The surface addressed here posed a mixed chemical problem. A greasy, partly aromatic patch lay beside acidic residues and a polar loop, so a small helical binder had to bury hydrophobic side chains without leaving the charged and polar groups around them poorly matched. The target was a bacterial protein annotated as a polyketide cyclase, and the binder was a 74-residue helical minibinder. Everything reported below, structures and outcomes alike, was computed; nothing was measured, and whether any of these designs binds is unknown.

Target sequence: MENPIKVQTSIHAPVDTVWDAFNDPEAVKHWNSAAPDWHCPKASNDLSLGGRFNYTMAARDGSMEFDFTGTYTDIEEHKRIGYTLGDGRKVRLQFEQEGDHTLVTELFEAEQQNPRELQEGGWQAILDNFKKHVEAK

Starting binder sequence: MKTAYERLKELVKAYKNQPGYQELQRFFARIVMAFMLGGDPDVLDRAIDRALERFPDDADAQATFRSFREALRQ

A model of the two together, with the target as the first chain:
């Protein structure tokens, strides 16, 4: 993975709770958006090596819908996930329990159209929404 | 070389105070998100077609939207 962008958050929950919420398609439909004008109406996830996830991203005004997909390349339960996006970019997550918190770190390869800072902000916003979802339970 | 993002950003700035400005801003926000998350090329291609139809007489808009189509094929 060359020159990745890093986003990170600390979640007040045990690692098994954080892991389950991250990977459960029903939970994904509630947290997987970067902004309130987007939502995730459909989700599927085969969490296994070579398995795929597919999360439908839709603008609430109906103007656009696309699939966010990945194929898993590395899984260690409650510790790490690696996958390749539909466009070939690599992503890696780390889950580290630190006391009563879980540190979630996400590293991803940048795409070439948007500025790196915009990509960092967008991926961080999704991760922040995930944190909010888990902590509201 | 300007990216498709840079070309669209410039186009949006040039549209300030013109009809269609808000619609162009929405297209900008939507296409940015889709590229960021590796969106389905067929869905993005259809969105680009709709944009081409919405601004048929604007050569700069046409060139900008076509650059997004080129970016999808990379």
């Amino acid at each position: 993975m060359e020159n990745p962008i890093k986003v990170q958050t600390s979640i007040h929950a045990p690692v098994d709770t954080v892991w389950d919420a991250f990977n459960d398609p029903e939970a994904v439909k509630h947290w997987n958006s970067a902004a309130p004008d987007w939502h995730c109406p459909k989700a599927s996830n085969d969490l296994s090596l070579g398995g795929r996830f597919n999360y439908t991203m839709a603008a609430r005004d109906g103007s656009m819908e696309f699939d966010f997909t990945g194929t898993y390349t590395d899984i260690e339960e409650h510790k790490r996930i690696g996958y390749t996006l539909g466009d070939g970019r690599k992503v890696r997550l780390q889950f580290e329990q630190e006391g009563d918190h879980t540190l979630v770190t996400e590293l991803f390869e940048a795409e070439q159209q948007n500025p790196r800072e915009l990509q960092e902000g967008g991926w961080q916003a999704i991760l922040d929404n995930f944190k909010k979802h888990v902590e509201a339970k | 070389m300007k990216t498709a993002y840079e070309r669209l950003k410039e186009l949006v700035k040039a549209y300030k105070n013109q009809p269609g400005y808000q619609e162009l801003q929405r297209f900008f926000a939507r296409i940015v998100m889709a590229f960021m998350l590796g969106g389905d090329p067929d869905v993005l291609d259809r969105a680009i077609d709709r944009a081409l139809e919405r601004f048929p007489d604007d050569a700069d808009a046409q060139a900008t939207f076509r650059s997004f189509r080129e970016a999808l094929r990379q």

In the starting model, the binder's second helix supplied most of the interface. Binder M33, A34 and L37 faced the target's hydrophobic patch, which included W38, M57, F66, F68, W123 and I126. Binder R30 formed salt bridges with the target's D37 and D61. M36 packed on L118, Q119 and G122, while Y5, on the first helix, packed on N114, P115 and L118. Each mutant below was compared with the running best at that point, which at first was the starting design.

The first mutant combined three changes on helix 2: A34R, F35S and M36D. It was strongly disfavored by the calculation. A34 had packed on the target's F66, F35 on Q113, and M36 on L118, Q119 and G122. The mutant's placement was too uncertain for its new contacts to be read. Putting charge at two buried positions probably hurt, but the three effects could not be separated. The starting design was kept.

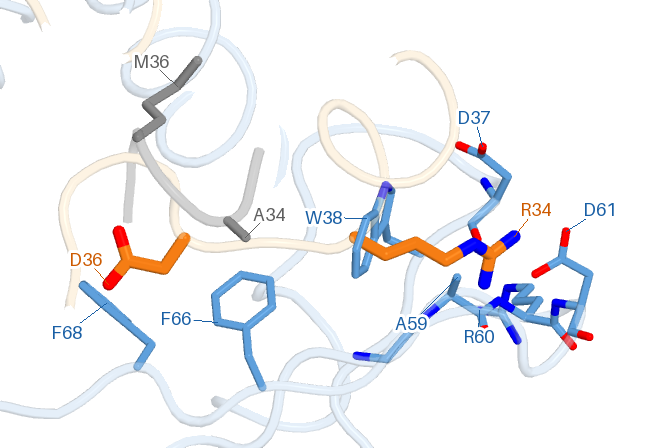
Binder changes A34R and M36D laid onto the earlier pose near the target's W38, D61, F66 and F68, with old side chains gray, new ones orange and target residues blue. These views use one predicted model apiece and draw its polar contacts as dashes; the description keeps to bonds found in a majority of the models.

The next mutant carried a single change, M33Q, and was disfavored by the calculation. M33 had packed on the target's A34, W38 and F66. No reliable pose was available for Q33, but a polar amide was presumably a poor replacement for a greasy side chain against two aromatic rings. The running best did not change.

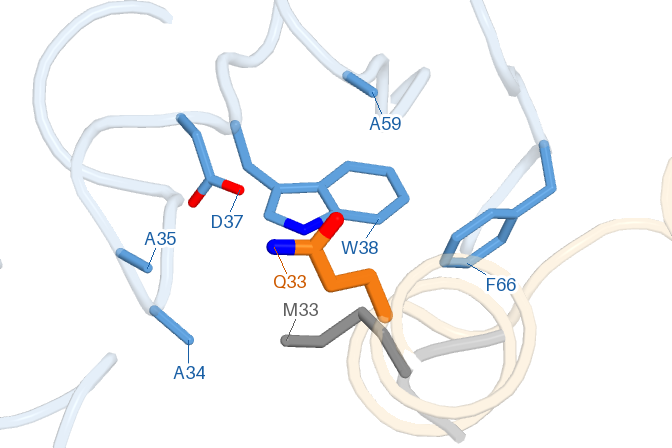
Binder change M33Q laid onto the earlier pose, beside the target's A34, W38 and F66.

At the same position, M33L kept the side chain hydrophobic. This too was disfavored by the calculation. The same three target residues were at stake, and again the model gave no dependable placement. Since leucine is also greasy, hydrophobicity alone did not seem to satisfy this spot; the difference in side-chain shape may have mattered. M33 stayed.

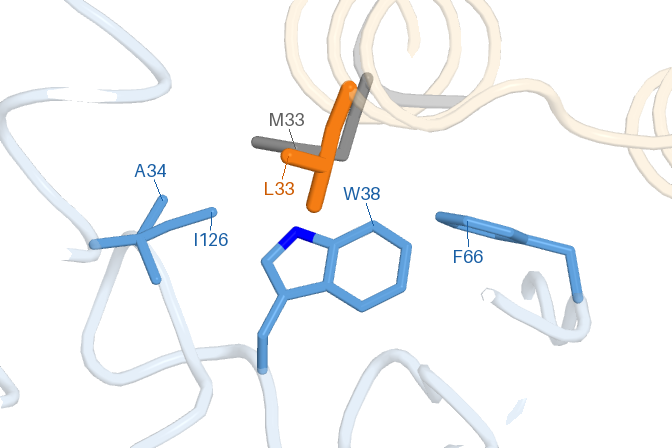
Binder change M33L, beside the target's A34, W38, F66 and I126.

A mutant with T3R and Y5V changed the binder's N-terminal end, and the calculation strongly disfavored it. T3 had made only marginal contact with the target's Q112 and Q113, whereas Y5 had packed on N114, P115 and L118. The loss of the large aromatic ring at position 5 was a plausible cause, though T3R was changed alongside it and the new pose was uncertain. Neither change was carried forward.

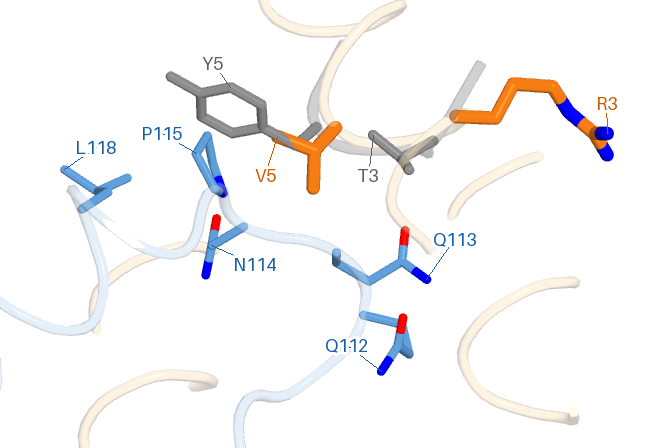
Binder changes T3R and Y5V laid onto the earlier pose, near the target's Q113, N114, P115 and L118.

R26V and V32I were then tried together on helix 2. The pair was strongly disfavored by the calculation. R26 had sat at the edge of the target's D61, and V32 had packed on N114 and L118 while its backbone hydrogen-bonded to N114. Removing a positive charge near an acid and enlarging a side chain at a close contact were both possible costs; without a confident pose, neither could be singled out. The running best was retained.

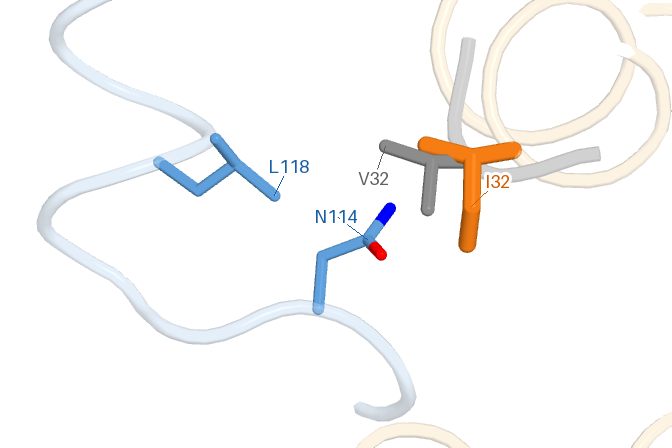
Binder change V32I laid onto the earlier pose, beside the target's N114 and L118.

The following mutant joined M1G, V32A and L37F. It was favored by the calculation and became the running best. M1 had no steady target contact before or after its change. A32 gave up the side-chain packing on N114 and L118 but kept the backbone hydrogen bond to N114. F37 packed on the same residues as L37 had: M57, F66, F68, W123 and I126. An aromatic ring probably suited that aromatic-rich pocket, although the gain belonged to the three changes together.

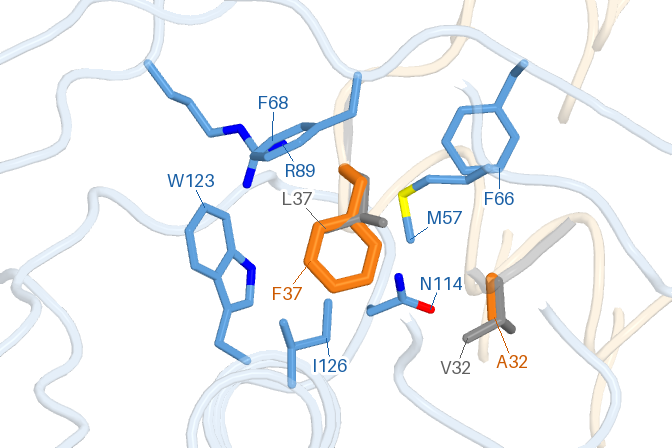
Binder changes V32A and L37F, near the target's N114, F66, F68, W123 and I126.

F35L was a single change on that new background, and it was strongly favored by the calculation. L35 became part of the running best. Both side chains packed on the target's Q113, and the backbone hydrogen bond from position 35 to R89 was no longer seen. Elsewhere, Y5 gained a hydrogen bond to N114 but lost packing on P115 and L118, while F37 added contacts with A34 and G122. A smaller side chain may have let its neighbors settle better, but the contacts did not fully account for so large a gain.

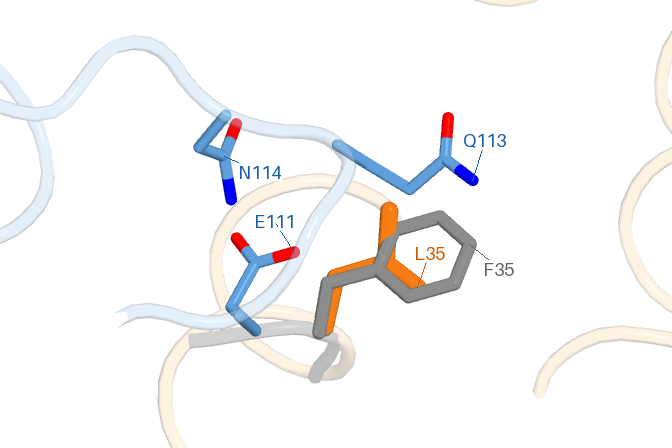
Binder change F35L, near the target's E111, Q113 and N114.

Y5F removed only the tyrosine's hydroxyl, and the calculation neither favored nor disfavored it. F5 still packed on the target's Q113 and N114, but the hydrogen bond to N114 was gone. The ring therefore appeared to matter more than that one polar contact. With no clear gain, Y5 was kept.

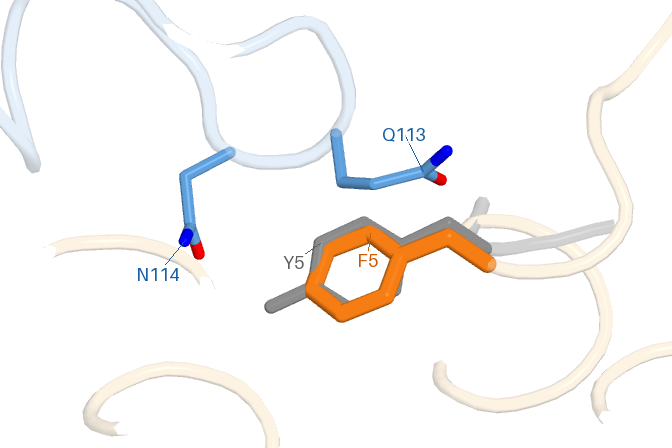
Binder change Y5F, beside the target's Q113 and N114.

R30H, M33L and G39A came next as a set, which was rated about level with the running best. H30 lost the salt bridges with the target's D37 and D61 and the packing on A59, but still packed on W38 and M64 and hydrogen-bonded to S63. L33 no longer packed on A34, while A39 now packed on F66. R26 also formed a salt bridge with D61, which may have offset part of the charge lost at position 30. The set was not adopted.

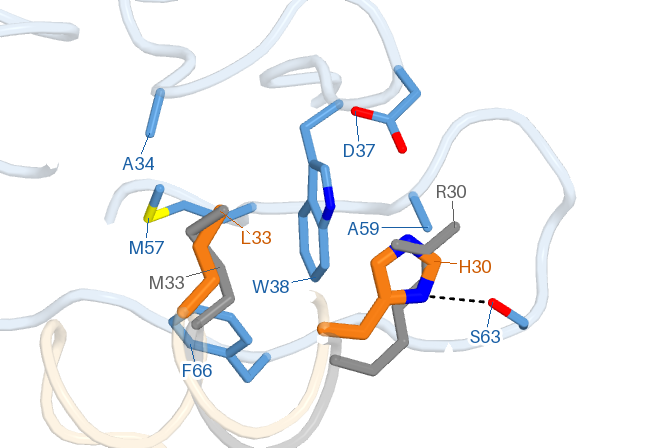
Binder changes R30H and M33L, near the target's D37, W38, S63 and F66.

Another mutant combined Y5T, V43E and L72Y, and it was strongly disfavored by the calculation. T5 still packed on the target's Q113 and hydrogen-bonded to its backbone, but contact with N114 was lost. E43 kept packing on F66 but not on M64, and position 72 had no steady contact either way. The lost ring and the charge placed beside a hydrophobic surface were both likely costs, not separable here. The running best stood.

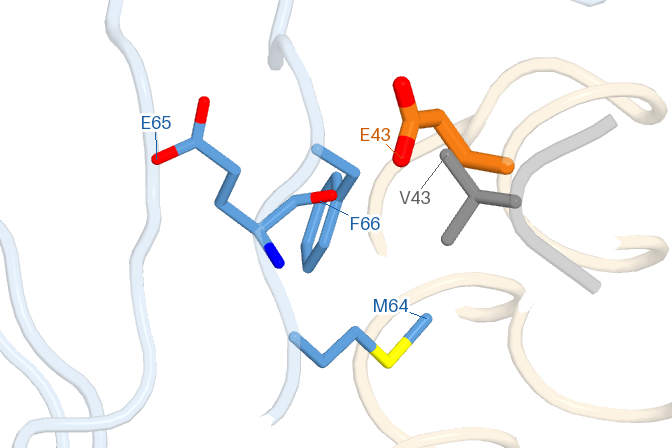
Binder change V43E, near the target's M64, E65 and F66.

L35G, made alone, was strongly disfavored by the calculation. L35 had packed on the target's Q113; G35 made only glancing contact with R89, E111 and N114. Y5 shifted as well, trading its contacts with Q113 and N114 for packing on P115 and L118. Glycine has no side chain to fill the space and tends to loosen helices, which probably explained the loss. L35 remained.

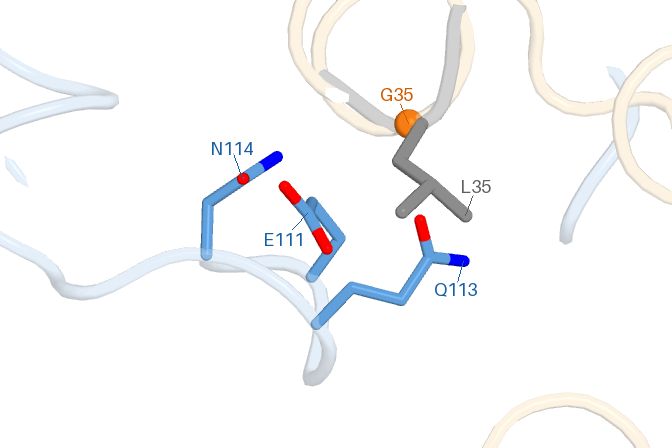
Binder change L35G, near the target's E111, Q113 and N114.

A32V restored the starting residue at position 32 and was disfavored by the calculation. The backbone hydrogen bond to the target's N114 persisted, and V32 gained packing on L118. However, Y5 lost its contacts with Q113 and N114, and F37 lost G122. The extra bulk may have cost more in displaced neighbors than it gained in contact. A32 was therefore kept.

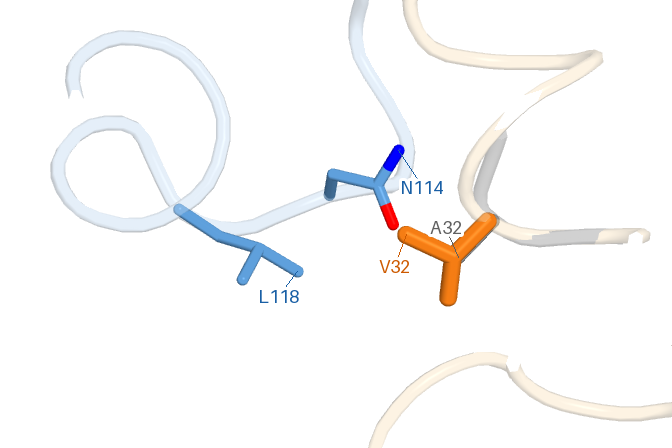
Binder change A32V, beside the target's N114 and L118.

M33D, F37V and L72I were tested together, and the calculation strongly disfavored the combination. M33 had packed on the target's A34, W38 and F66, and F37 had filled the pocket around M57, F66, F68, W123 and I126; L72 had no steady contact. The new pose was not trustworthy. A negative charge at one greasy site and a smaller side chain at another both offered likely reasons, without showing which dominated. None of the three was kept.

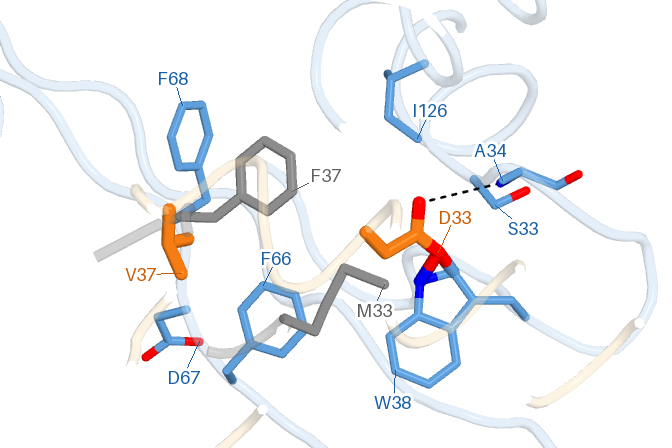
Binder changes M33D and F37V, near the target's W38, F66, F68 and I126.

R30H was next paired with L35I, and the calculation showed no clear preference between this mutant and the running best. H30 again lost both salt bridges while keeping W38, M64 and the hydrogen bond to S63. I35 packed on the target's E111 as well as Q113. Isoleucine was at least tolerated in this pairing, but its own effect was not isolated. The running best was unchanged.

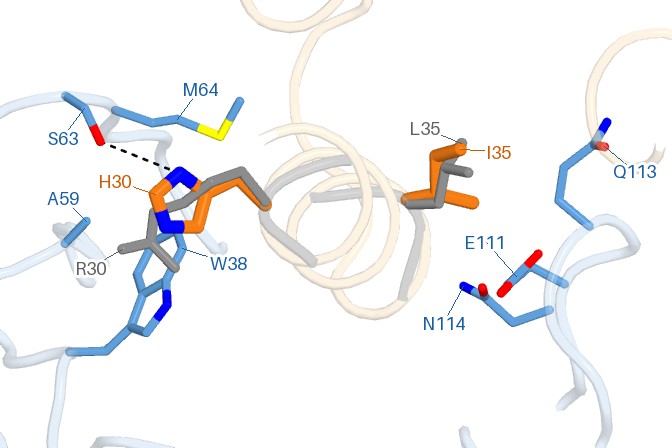
Binder changes R30H and L35I, near the target's W38, S63, E111 and Q113.

Y5L, L35F and V43F together enlarged or reshaped three hydrophobic contacts, and the mutant was disfavored by the calculation. L5 and F35 still packed on the target's Q113, and L5 also touched N114, but the hydrogen bond from Y5 to N114 was gone. F43 kept F66 and lost M64, a contact picked up by I31. Extra bulk did not appear to help, though the share of each change was unknown. All three were dropped.

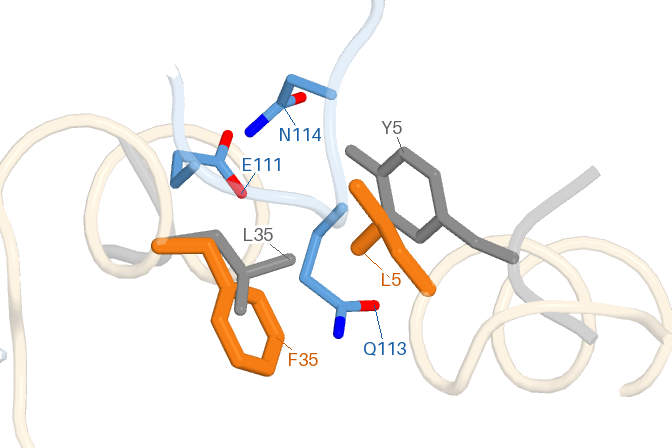
Binder changes Y5L and L35F, near the target's E111, Q113 and N114.

R30H and G39A were then combined without any change at position 33. This mutant was favored by the calculation and became the running best. H30 packed on the target's W38 and M64 without the salt bridges or the hydrogen bond to S63, and A39 packed on F66. An aromatic ring beside W38 and a small added methyl group near F66 were plausible benefits, not separable here. The same pair with M33L had shown no gain, which suggested that leucine carried a cost at position 33.

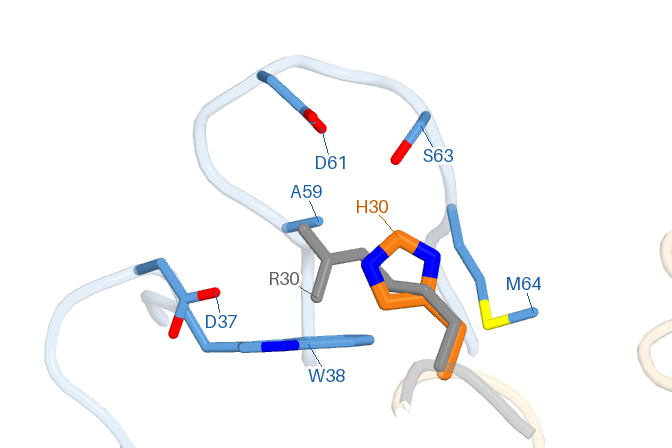
Binder change R30H, near the target's D37, W38, D61 and M64.

Y5F returned on this background, now with R26H, and the pair was disfavored by the calculation. F5 kept packing on the target's Q113 and N114 but lost P115 and the hydrogen bond to N114. H26 lost the salt bridge that R26 had made with D61. Since Y5F alone had been neutral on an earlier background, the lost salt bridge was the likelier cause, though this was not tested separately. Y5 and R26 stayed.

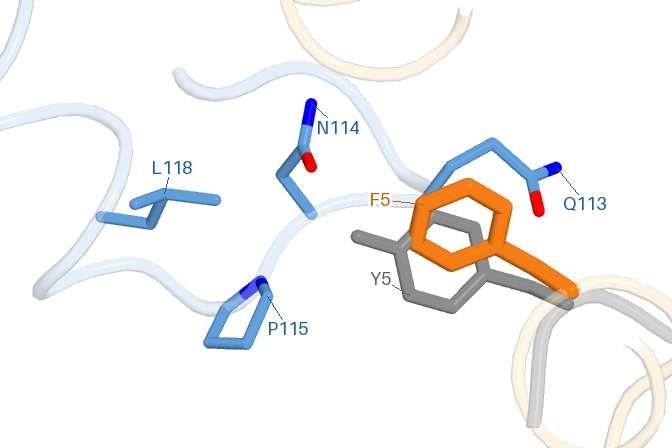
Binder change Y5F, near the target's Q113, N114 and P115.

M36Q, a single change, was disfavored by the calculation. Q36 kept its backbone hydrogen bond to the target's R89 and its packing on Q119, but lost L118, G122 and W123. A polar side chain probably paid a price for replacing methionine on this largely hydrophobic surface. M36 was retained.

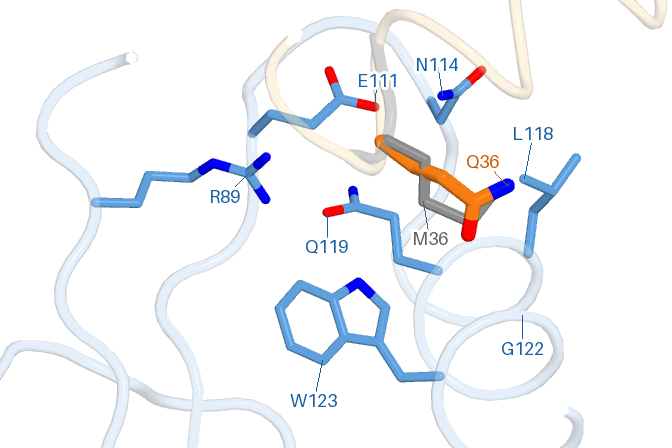
Binder change M36Q, near the target's R89, L118, Q119 and W123.

The overall best was therefore the mutant that brought in R30H and G39A on top of M1G, V32A, L37F and F35L. It was strongly favored by the calculation over the starting design, and its modelled interface was confident.

Final binder sequence: GKTAYERLKELVKAYKNQPGYQELQRFFAHIAMALMFGADPDVLDRAIDRALERFPDDADAQATFRSFREALRQ

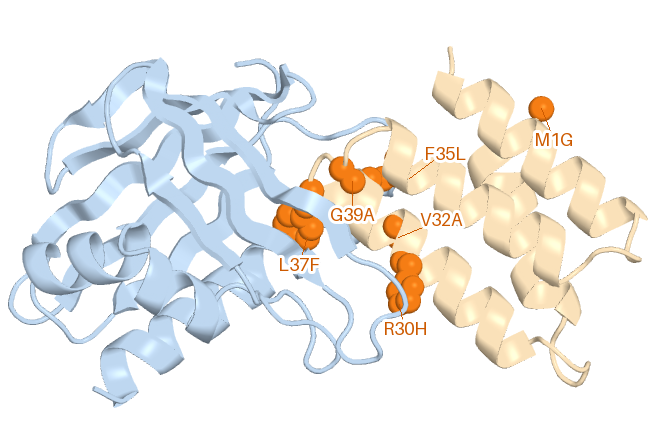
The whole final complex, with the target pale blue, the binder pale orange and the side chains that differ from the start shown as orange spheres.

Taken together, the predictions favored a binder whose second helix met this target with hydrophobic side chains chosen for fit as well as greasiness. Position 33 called for methionine against the target's A34, W38 and F66: glutamine and leucine were each disfavored alone. Position 36 also favored methionine over glutamine, on L118, G122 and W123. Position 37 appeared to suit phenylalanine in the pocket formed by M57, F66, F68, W123 and I126, though that change was never isolated.

Smaller side chains were favored where the helix ran close to the target's polar loop. Alanine beat valine at position 32, and leucine beat both phenylalanine and glycine at position 35. Position 5 seemed to want an aromatic ring near Q113 and N114, with the tyrosine hydroxyl dispensable in the one direct test. Histidine at position 30 and alanine at position 39 were favored as a pair, while arginine at position 26 probably helped by answering D61.

The predictions advised against polar side chains at positions 33 and 36, and against glycine at position 35. Charge at positions 33, 34, 36 and 43 appeared only in disfavored combinations, so avoiding it there was a reasonable but less certain lesson.